# Fitting an antibody to a Spo0A C-terminal domain protein

A tryptophan sits one residue from the end of the target chain, in a loop bordering a site of helices and loops. The target is a sporulation initiation factor Spo0A C-terminal domain-containing protein from a Clostridiaceae bacterium, and the binder is an antibody Fv. All structures and binding effects here are computed, not measured.

Target: METRNREGLILIYACEFGLSLYKGTKYIRLILKHYMENGDFESAAGCKRAVSAAAKEAGIDTGNLKRGVLYSLRKNWAYGSAAAWKHYTGWEGAELPDKDAAIRLLCENYPAFEEKYTNGARIPSPWG

Starting binder: VH: QVQLVQSGAEVKKPGSSVKVSCKASGGTLYNPIISWVRQAPGQGLEWMGSIVLTNGIANYAQKFQGRVTITADESTSTAYMELSSLRSEDTAVYYCARLLGEILTHWGQGTLVTVSS VL: DIQMTQSPSSVSASVGDRVTITCRASQGIDEMLNWYQQKPGKAPKLLIYAVEFLHSGVPSRFSGSGSGTDFTLTISSLQPEDFATYYCQQGYSEITFGQGTKVEIK

H: and L: mark the binder's heavy and light chains, each numbered sequentially; unprefixed residues belong to the target. Each design is compared with the reference, the best design so far.

## Design 1

H:E102, in CDR-H3, hydrogen-bonds to the backbone of L21. Would the H:E102Q variant be a stronger or a weaker predicted binder?

Result: Much weaker, it seems. No reliable pose emerges. Glutamine keeps the size but loses the charge, which suggests this loop needs a carboxylate's strong hydrogen-bond acceptors.

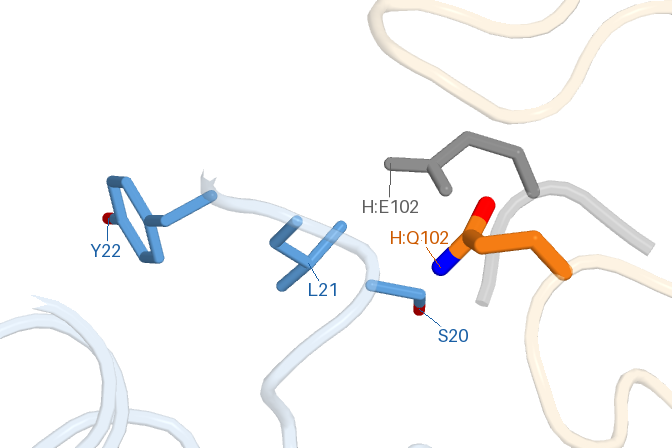
H:E102Q near S20, L21 and Y22, with the old side chain gray, the new one orange and target residues blue. Dashes in these pictures mark polar contacts in a single prediction; a bond that most other predictions lack is treated as absent in the text.

## Design 2

H:Y30, in CDR-H1, rests against A83, A84 and H87. In CDR-H3, H:R98 forms a salt bridge with E16, and H:L100 lies against C15 and E16. What do H:Y30I, H:R98S and H:L100E together do to predicted affinity?

Result: They reduce it sharply, leaving the binder's placement uncertain. Swapping a positive charge for a negative one near E16 may cause repulsion, though the three effects cannot be separated.

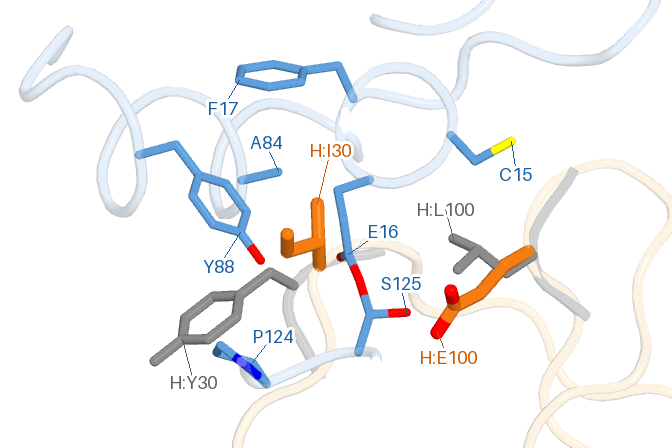
H:Y30I and H:L100E on the reference pose, near C15, E16, A84 and Y88.

## Design 3

L:H55, in CDR-L2, only grazes W127. Does L:H55W represent an improvement in predicted binding?

Result: Yes, an improvement, and this becomes the reference. The tryptophan meets I12, I123 and S125. Its larger ring probably covers nonpolar surface that histidine cannot reach.

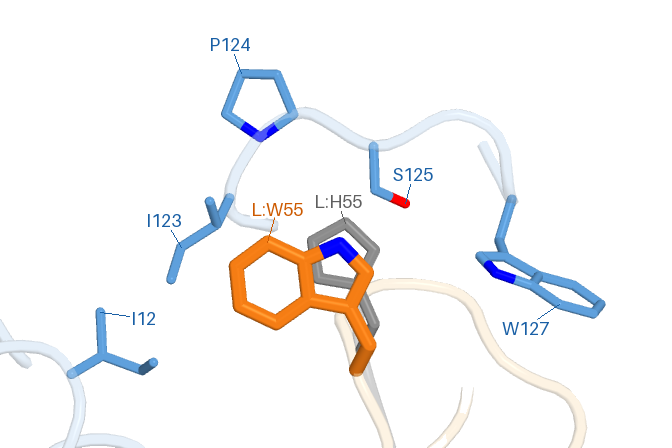
L:H55W with I12, I123, S125 and W127.

## Design 4

In this reference, H:Y30 also hydrogen-bonds to H87, H:N31 brushes C15 through G18 and Y79, and H:L100 contacts I12, C15 and E16. What consequence do H:Y30W, H:N31K and H:L100G have for modelled binding?

Result: It becomes far weaker, with no dependable pose. Glycine removes the leucine's packing, while the two larger residues may crowd CDR-H1. Any of these could be responsible.

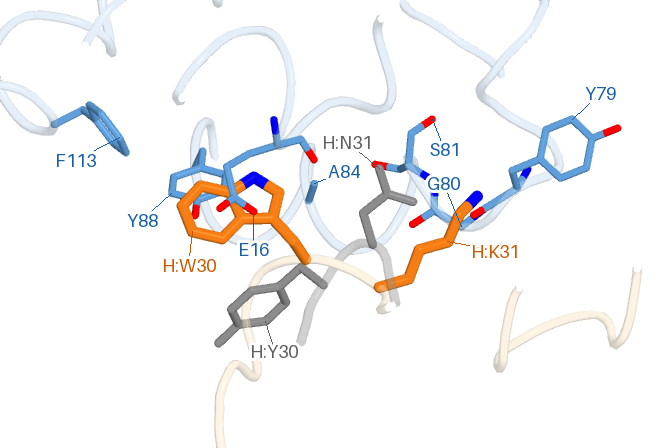
H:Y30W and H:N31K on the reference pose, near E16, Y79, A84 and Y88.

## Design 5

H:Y30 lies against the helix carrying H87, while H:L100 and L:W55 both touch I12. Is the binder expected to bind better with H:Y30S, H:L100Q and L:W55Y?

Result: No, much worse. The complex cannot be modelled confidently. Each replacement is smaller or more polar, so lost nonpolar packing is a plausible shared cause.

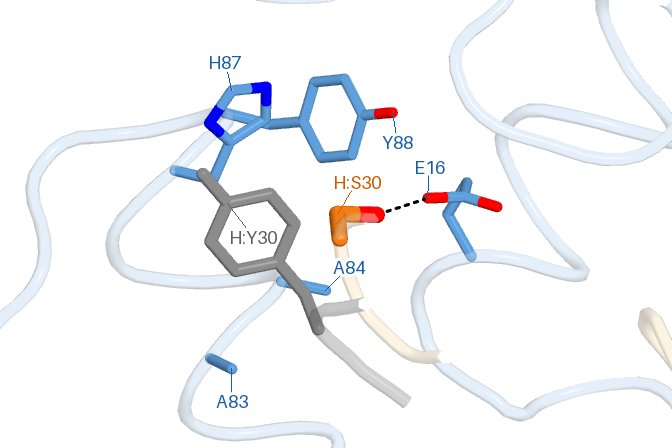
H:Y30S near E16, A83, A84, H87 and Y88.

## Design 6

H:N31 lightly touches the E16 region and Y79, and L:W55 covers I12, I123 and S125. Imagine a binder differing from the reference only by H:N31K and L:W55N. How would its predicted affinity compare?

Result: Far lower, with no trustworthy pose. Asparagine probably cannot replace the tryptophan's broad surface, although the lysine may also contribute.

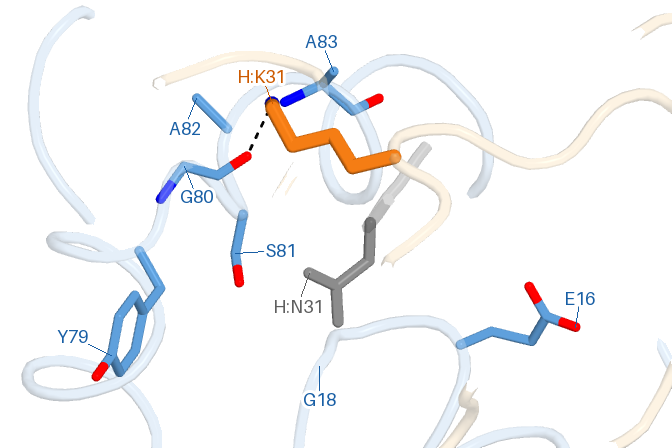
H:N31K near E16, G18, Y79 and G80.

## Design 7

L:Y92, in CDR-L3, makes glancing contact with K23. Would the L:Y92S variant be a stronger or a weaker candidate in the model?

Result: Neither; it seems equivalent, and the reference stands. Serine has no persistent target contact, suggesting that the ring adds little.

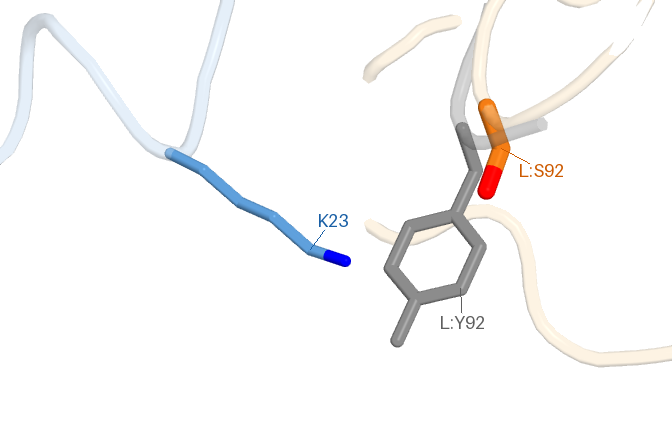
L:Y92S with K23.

## Design 8

H:R98 pairs with E16, H:L100 contacts I12, C15 and E16, and L:D30, in CDR-L1, rests on Y22. What do H:R98P, H:L100R and L:D30E do to computed affinity?

Result: They reduce it greatly, and the pose is unresolved. Proline may distort CDR-H3, and arginine brings charge to a partly nonpolar patch. The effect of lengthening L:D30 cannot be isolated.

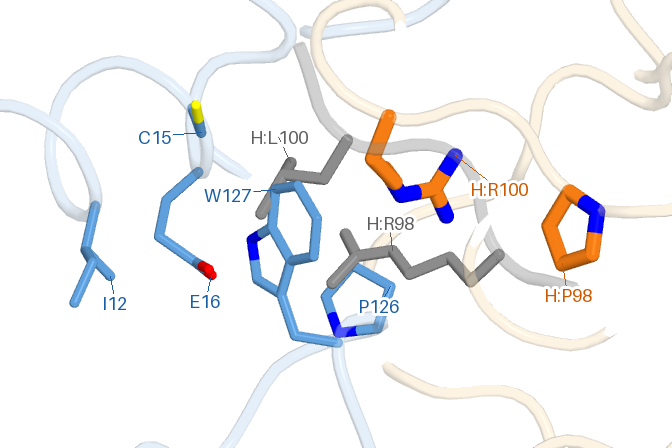
H:L100R and H:R98P near I12, C15, E16 and W127.

## Design 9

H:L100 sits against I12, C15 and E16. The framework residue L:Y49 contacts G8, L11 and I12 and hydrogen-bonds to the G8 backbone. Do H:L100D and L:Y49F improve predicted binding?

Result: No, they are a large regression, with no credible pose. Aspartate may repel E16, and phenylalanine lacks the hydrogen-bonding hydroxyl. Either could explain the loss.

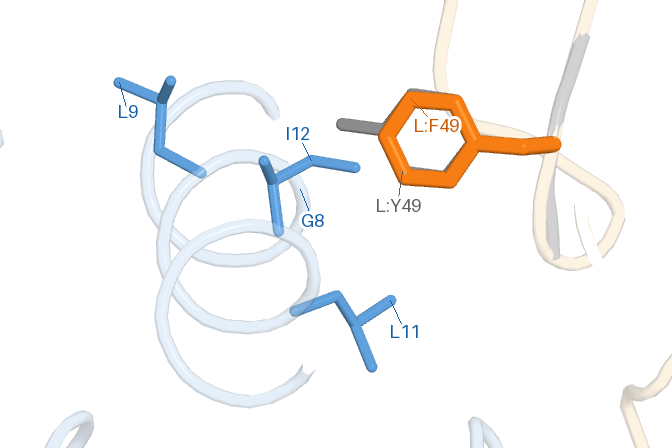
L:Y49F on the reference pose, with G8, L9, L11 and I12.

## Design 10

L:D30 lies against Y22. What consequence does L:D30V have for predicted binding?

Result: It becomes much weaker. Valine still touches Y22, so the contacts do not explain the drop. Aspartate's polarity or its influence on loop shape may matter.

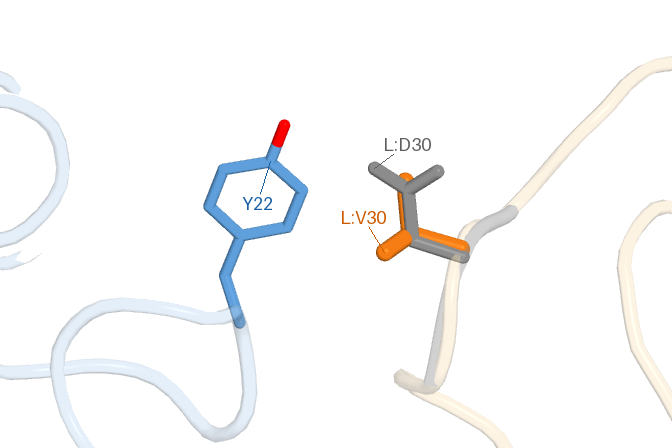
L:D30V with Y22, the reference laid onto the new pose.

## Design 11

L:I29, in CDR-L1, has no lasting target contact, and L:Y92 skims K23. Does the modelled binder bind better with L:I29V and L:Y92G?

Result: Yes, better, and both mutations enter the reference. Neither new residue holds a steady contact here, so the gain may be indirect, perhaps through how the light-chain loops settle.

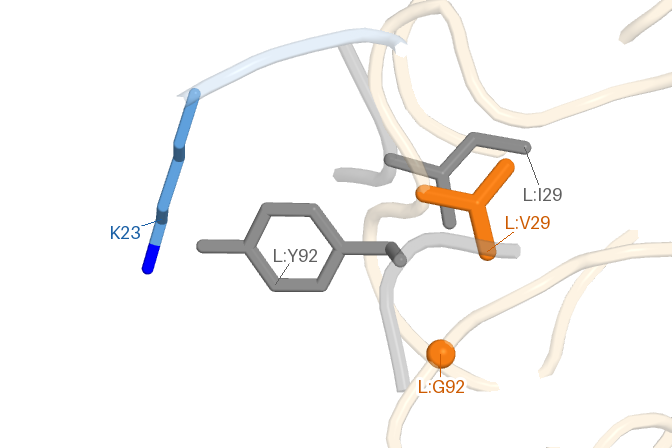
L:Y92G and L:I29V, with K23.

## Design 12

H:T28 in CDR-H1 and H:L53 in CDR-H2 make no consistent target contact, while L:M32 in CDR-L1 touches Y22. Imagine changing the reference only by H:T28V, H:L53I and L:M32A. How would predicted affinity compare?

Result: It is higher, and all three carry forward. H:V28 meets I123 and P124, L:A32 contacts L21 and Y22, and H:I53 stays out of contact. H:L29 now reaches E16 and I123, and the H:Y30 backbone hydrogen-bonds to E16. The H:R98 salt bridge and H:E102's packing against L21 disappear. A closer CDR-H1 fit may help, but no single mutation can take the credit.

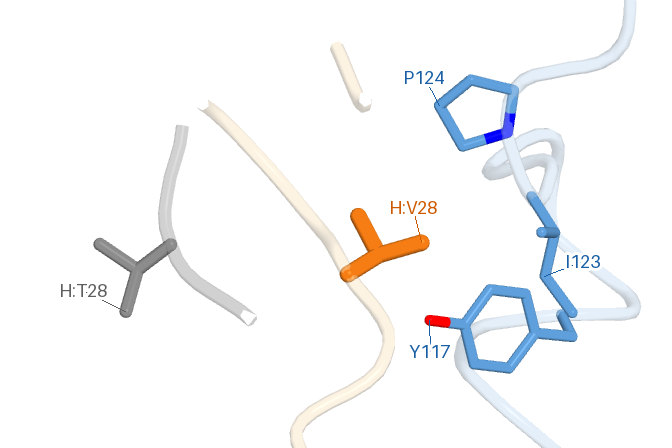
H:T28V with Y117, I123 and P124, the previous reference laid onto the new pose.

## Design 13

H:V28 contacts I123 and P124, while L:V29 and L:G92 now brush Y22. Would H:V28T, L:V29I and L:G92S make a stronger or a weaker predicted binder?

Result: Neither; it seems equivalent, so the reference stays. H:T28 loses contact, L:I29 still grazes Y22, and L:S92 settles against it. The contacts H:L29 and H:Y30 gained in design 12 vanish, but the H:R98 salt bridge returns and H:Y30 gains a backbone hydrogen bond with A84. These changes may offset each other.

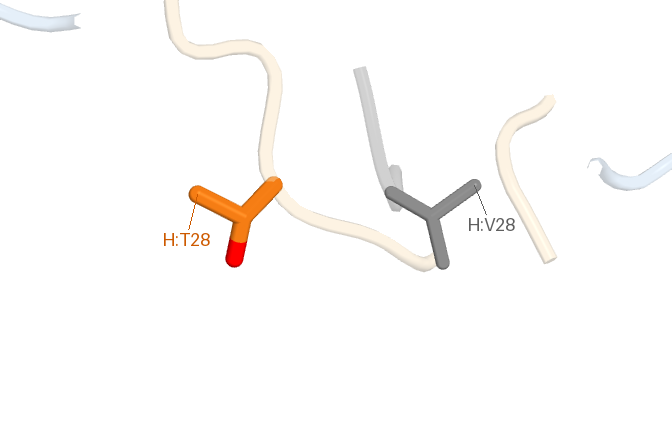
H:V28T, with no target residue close enough to be drawn.

## Design 14

H:L29 contacts I12, E16 and I123. L:E31, in CDR-L1, touches L21 and forms a salt bridge with R29. What do H:L29T and L:E31W do to predicted affinity?

Result: They leave it about the same, and are not kept. The pose shifts: H:T29 only grazes A83, while L:W31 lies against L21 and makes a backbone hydrogen bond with it. The H:Y30 and H:N31 backbones release E16, and H:I33 leaves Y79. The new L21 bond and a restored H:R98 salt bridge may compensate.

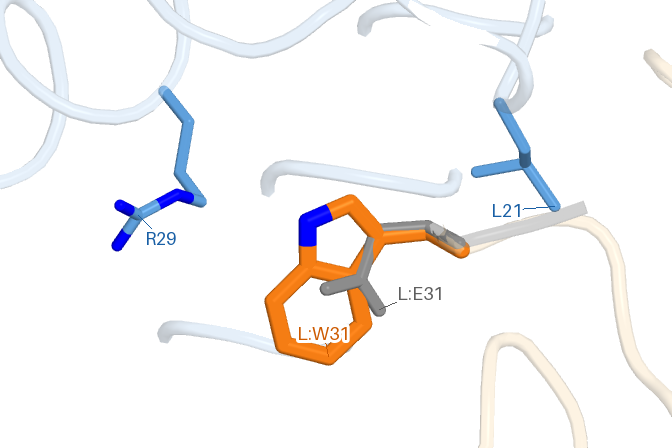
L:E31W with L21 and R29.

## Design 15

H:V28 rests on I123 and P124, while L:G28, in CDR-L1, and L:G92 skim Y22. Do H:V28I, L:G28S and L:G92A improve computed binding?

Result: No; it is neither better nor worse, and the reference stands. H:I28 only brushes E16, K116, Y117 and P124. L:S28 still skims Y22, and L:A92 presses against it. Again the H:R98 salt bridge returns as H:L29 and the H:Y30 backbone lose their design 12 contacts, suggesting two comparable ways to engage E16.

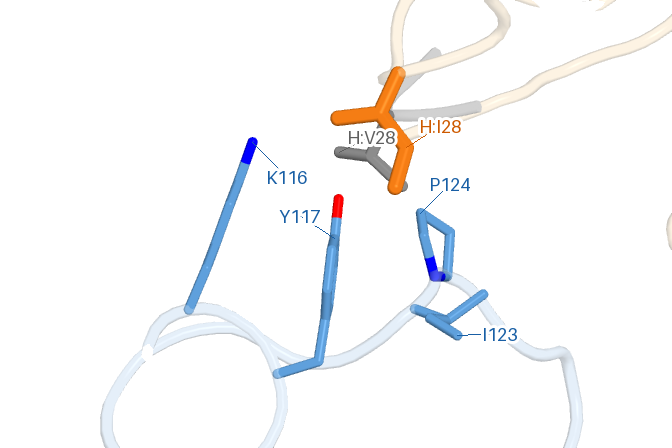
H:V28I with K116, Y117, I123 and P124.

## What this target wants

The best overall is design 12, carrying H:T28V, H:L53I, L:I29V, L:M32A, L:H55W and L:Y92G. It has a confidently modelled interface and is predicted to bind far better than the start.

Final binder: VH: QVQLVQSGAEVKKPGSSVKVSCKASGGVLYNPIISWVRQAPGQGLEWMGSIVITNGIANYAQKFQGRVTITADESTSTAYMELSSLRSEDTAVYYCARLLGEILTHWGQGTLVTVSS VL: DIQMTQSPSSVSASVGDRVTITCRASQGVDEALNWYQQKPGKAPKLLIYAVEFLWSGVPSRFSGSGSGTDFTLTISSLQPEDFATYYCQQGGSEITFGQGTKVEIK

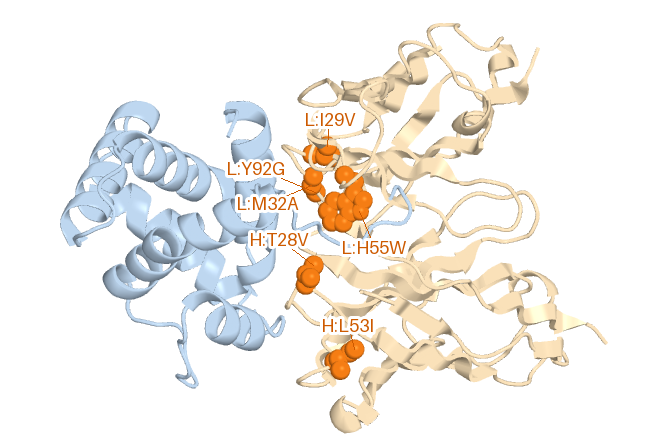
The final complex, with the target pale blue, the binder pale orange and side chains that differ from the start as orange spheres.

Single mutations give the clearest lessons. The predictions favor tryptophan at L:55 against I12 and I123, glutamate at H:102 hydrogen-bonding to S20 and the L21 backbone, and aspartate at L:30 beside Y22 and K23.

Less directly, they favor nonpolar leucine at H:100 over I12 and C15, tyrosines at H:30 and L:49 for both packing and hydrogen bonding, and asparagine at H:31. These were changed only alongside other mutations. In the final model, H:I33 and H:V52 also cover Y79, and light-chain framework residues surround W127.

E16 appears to accept either the H:R98 salt bridge or additional CDR-H1 contacts, and L:92 tolerates small residues. The predictions argue against neutralizing H:E102 or putting valine at L:30, and more tentatively against shrinking L:W55 or making H:100 polar, charged or glycine.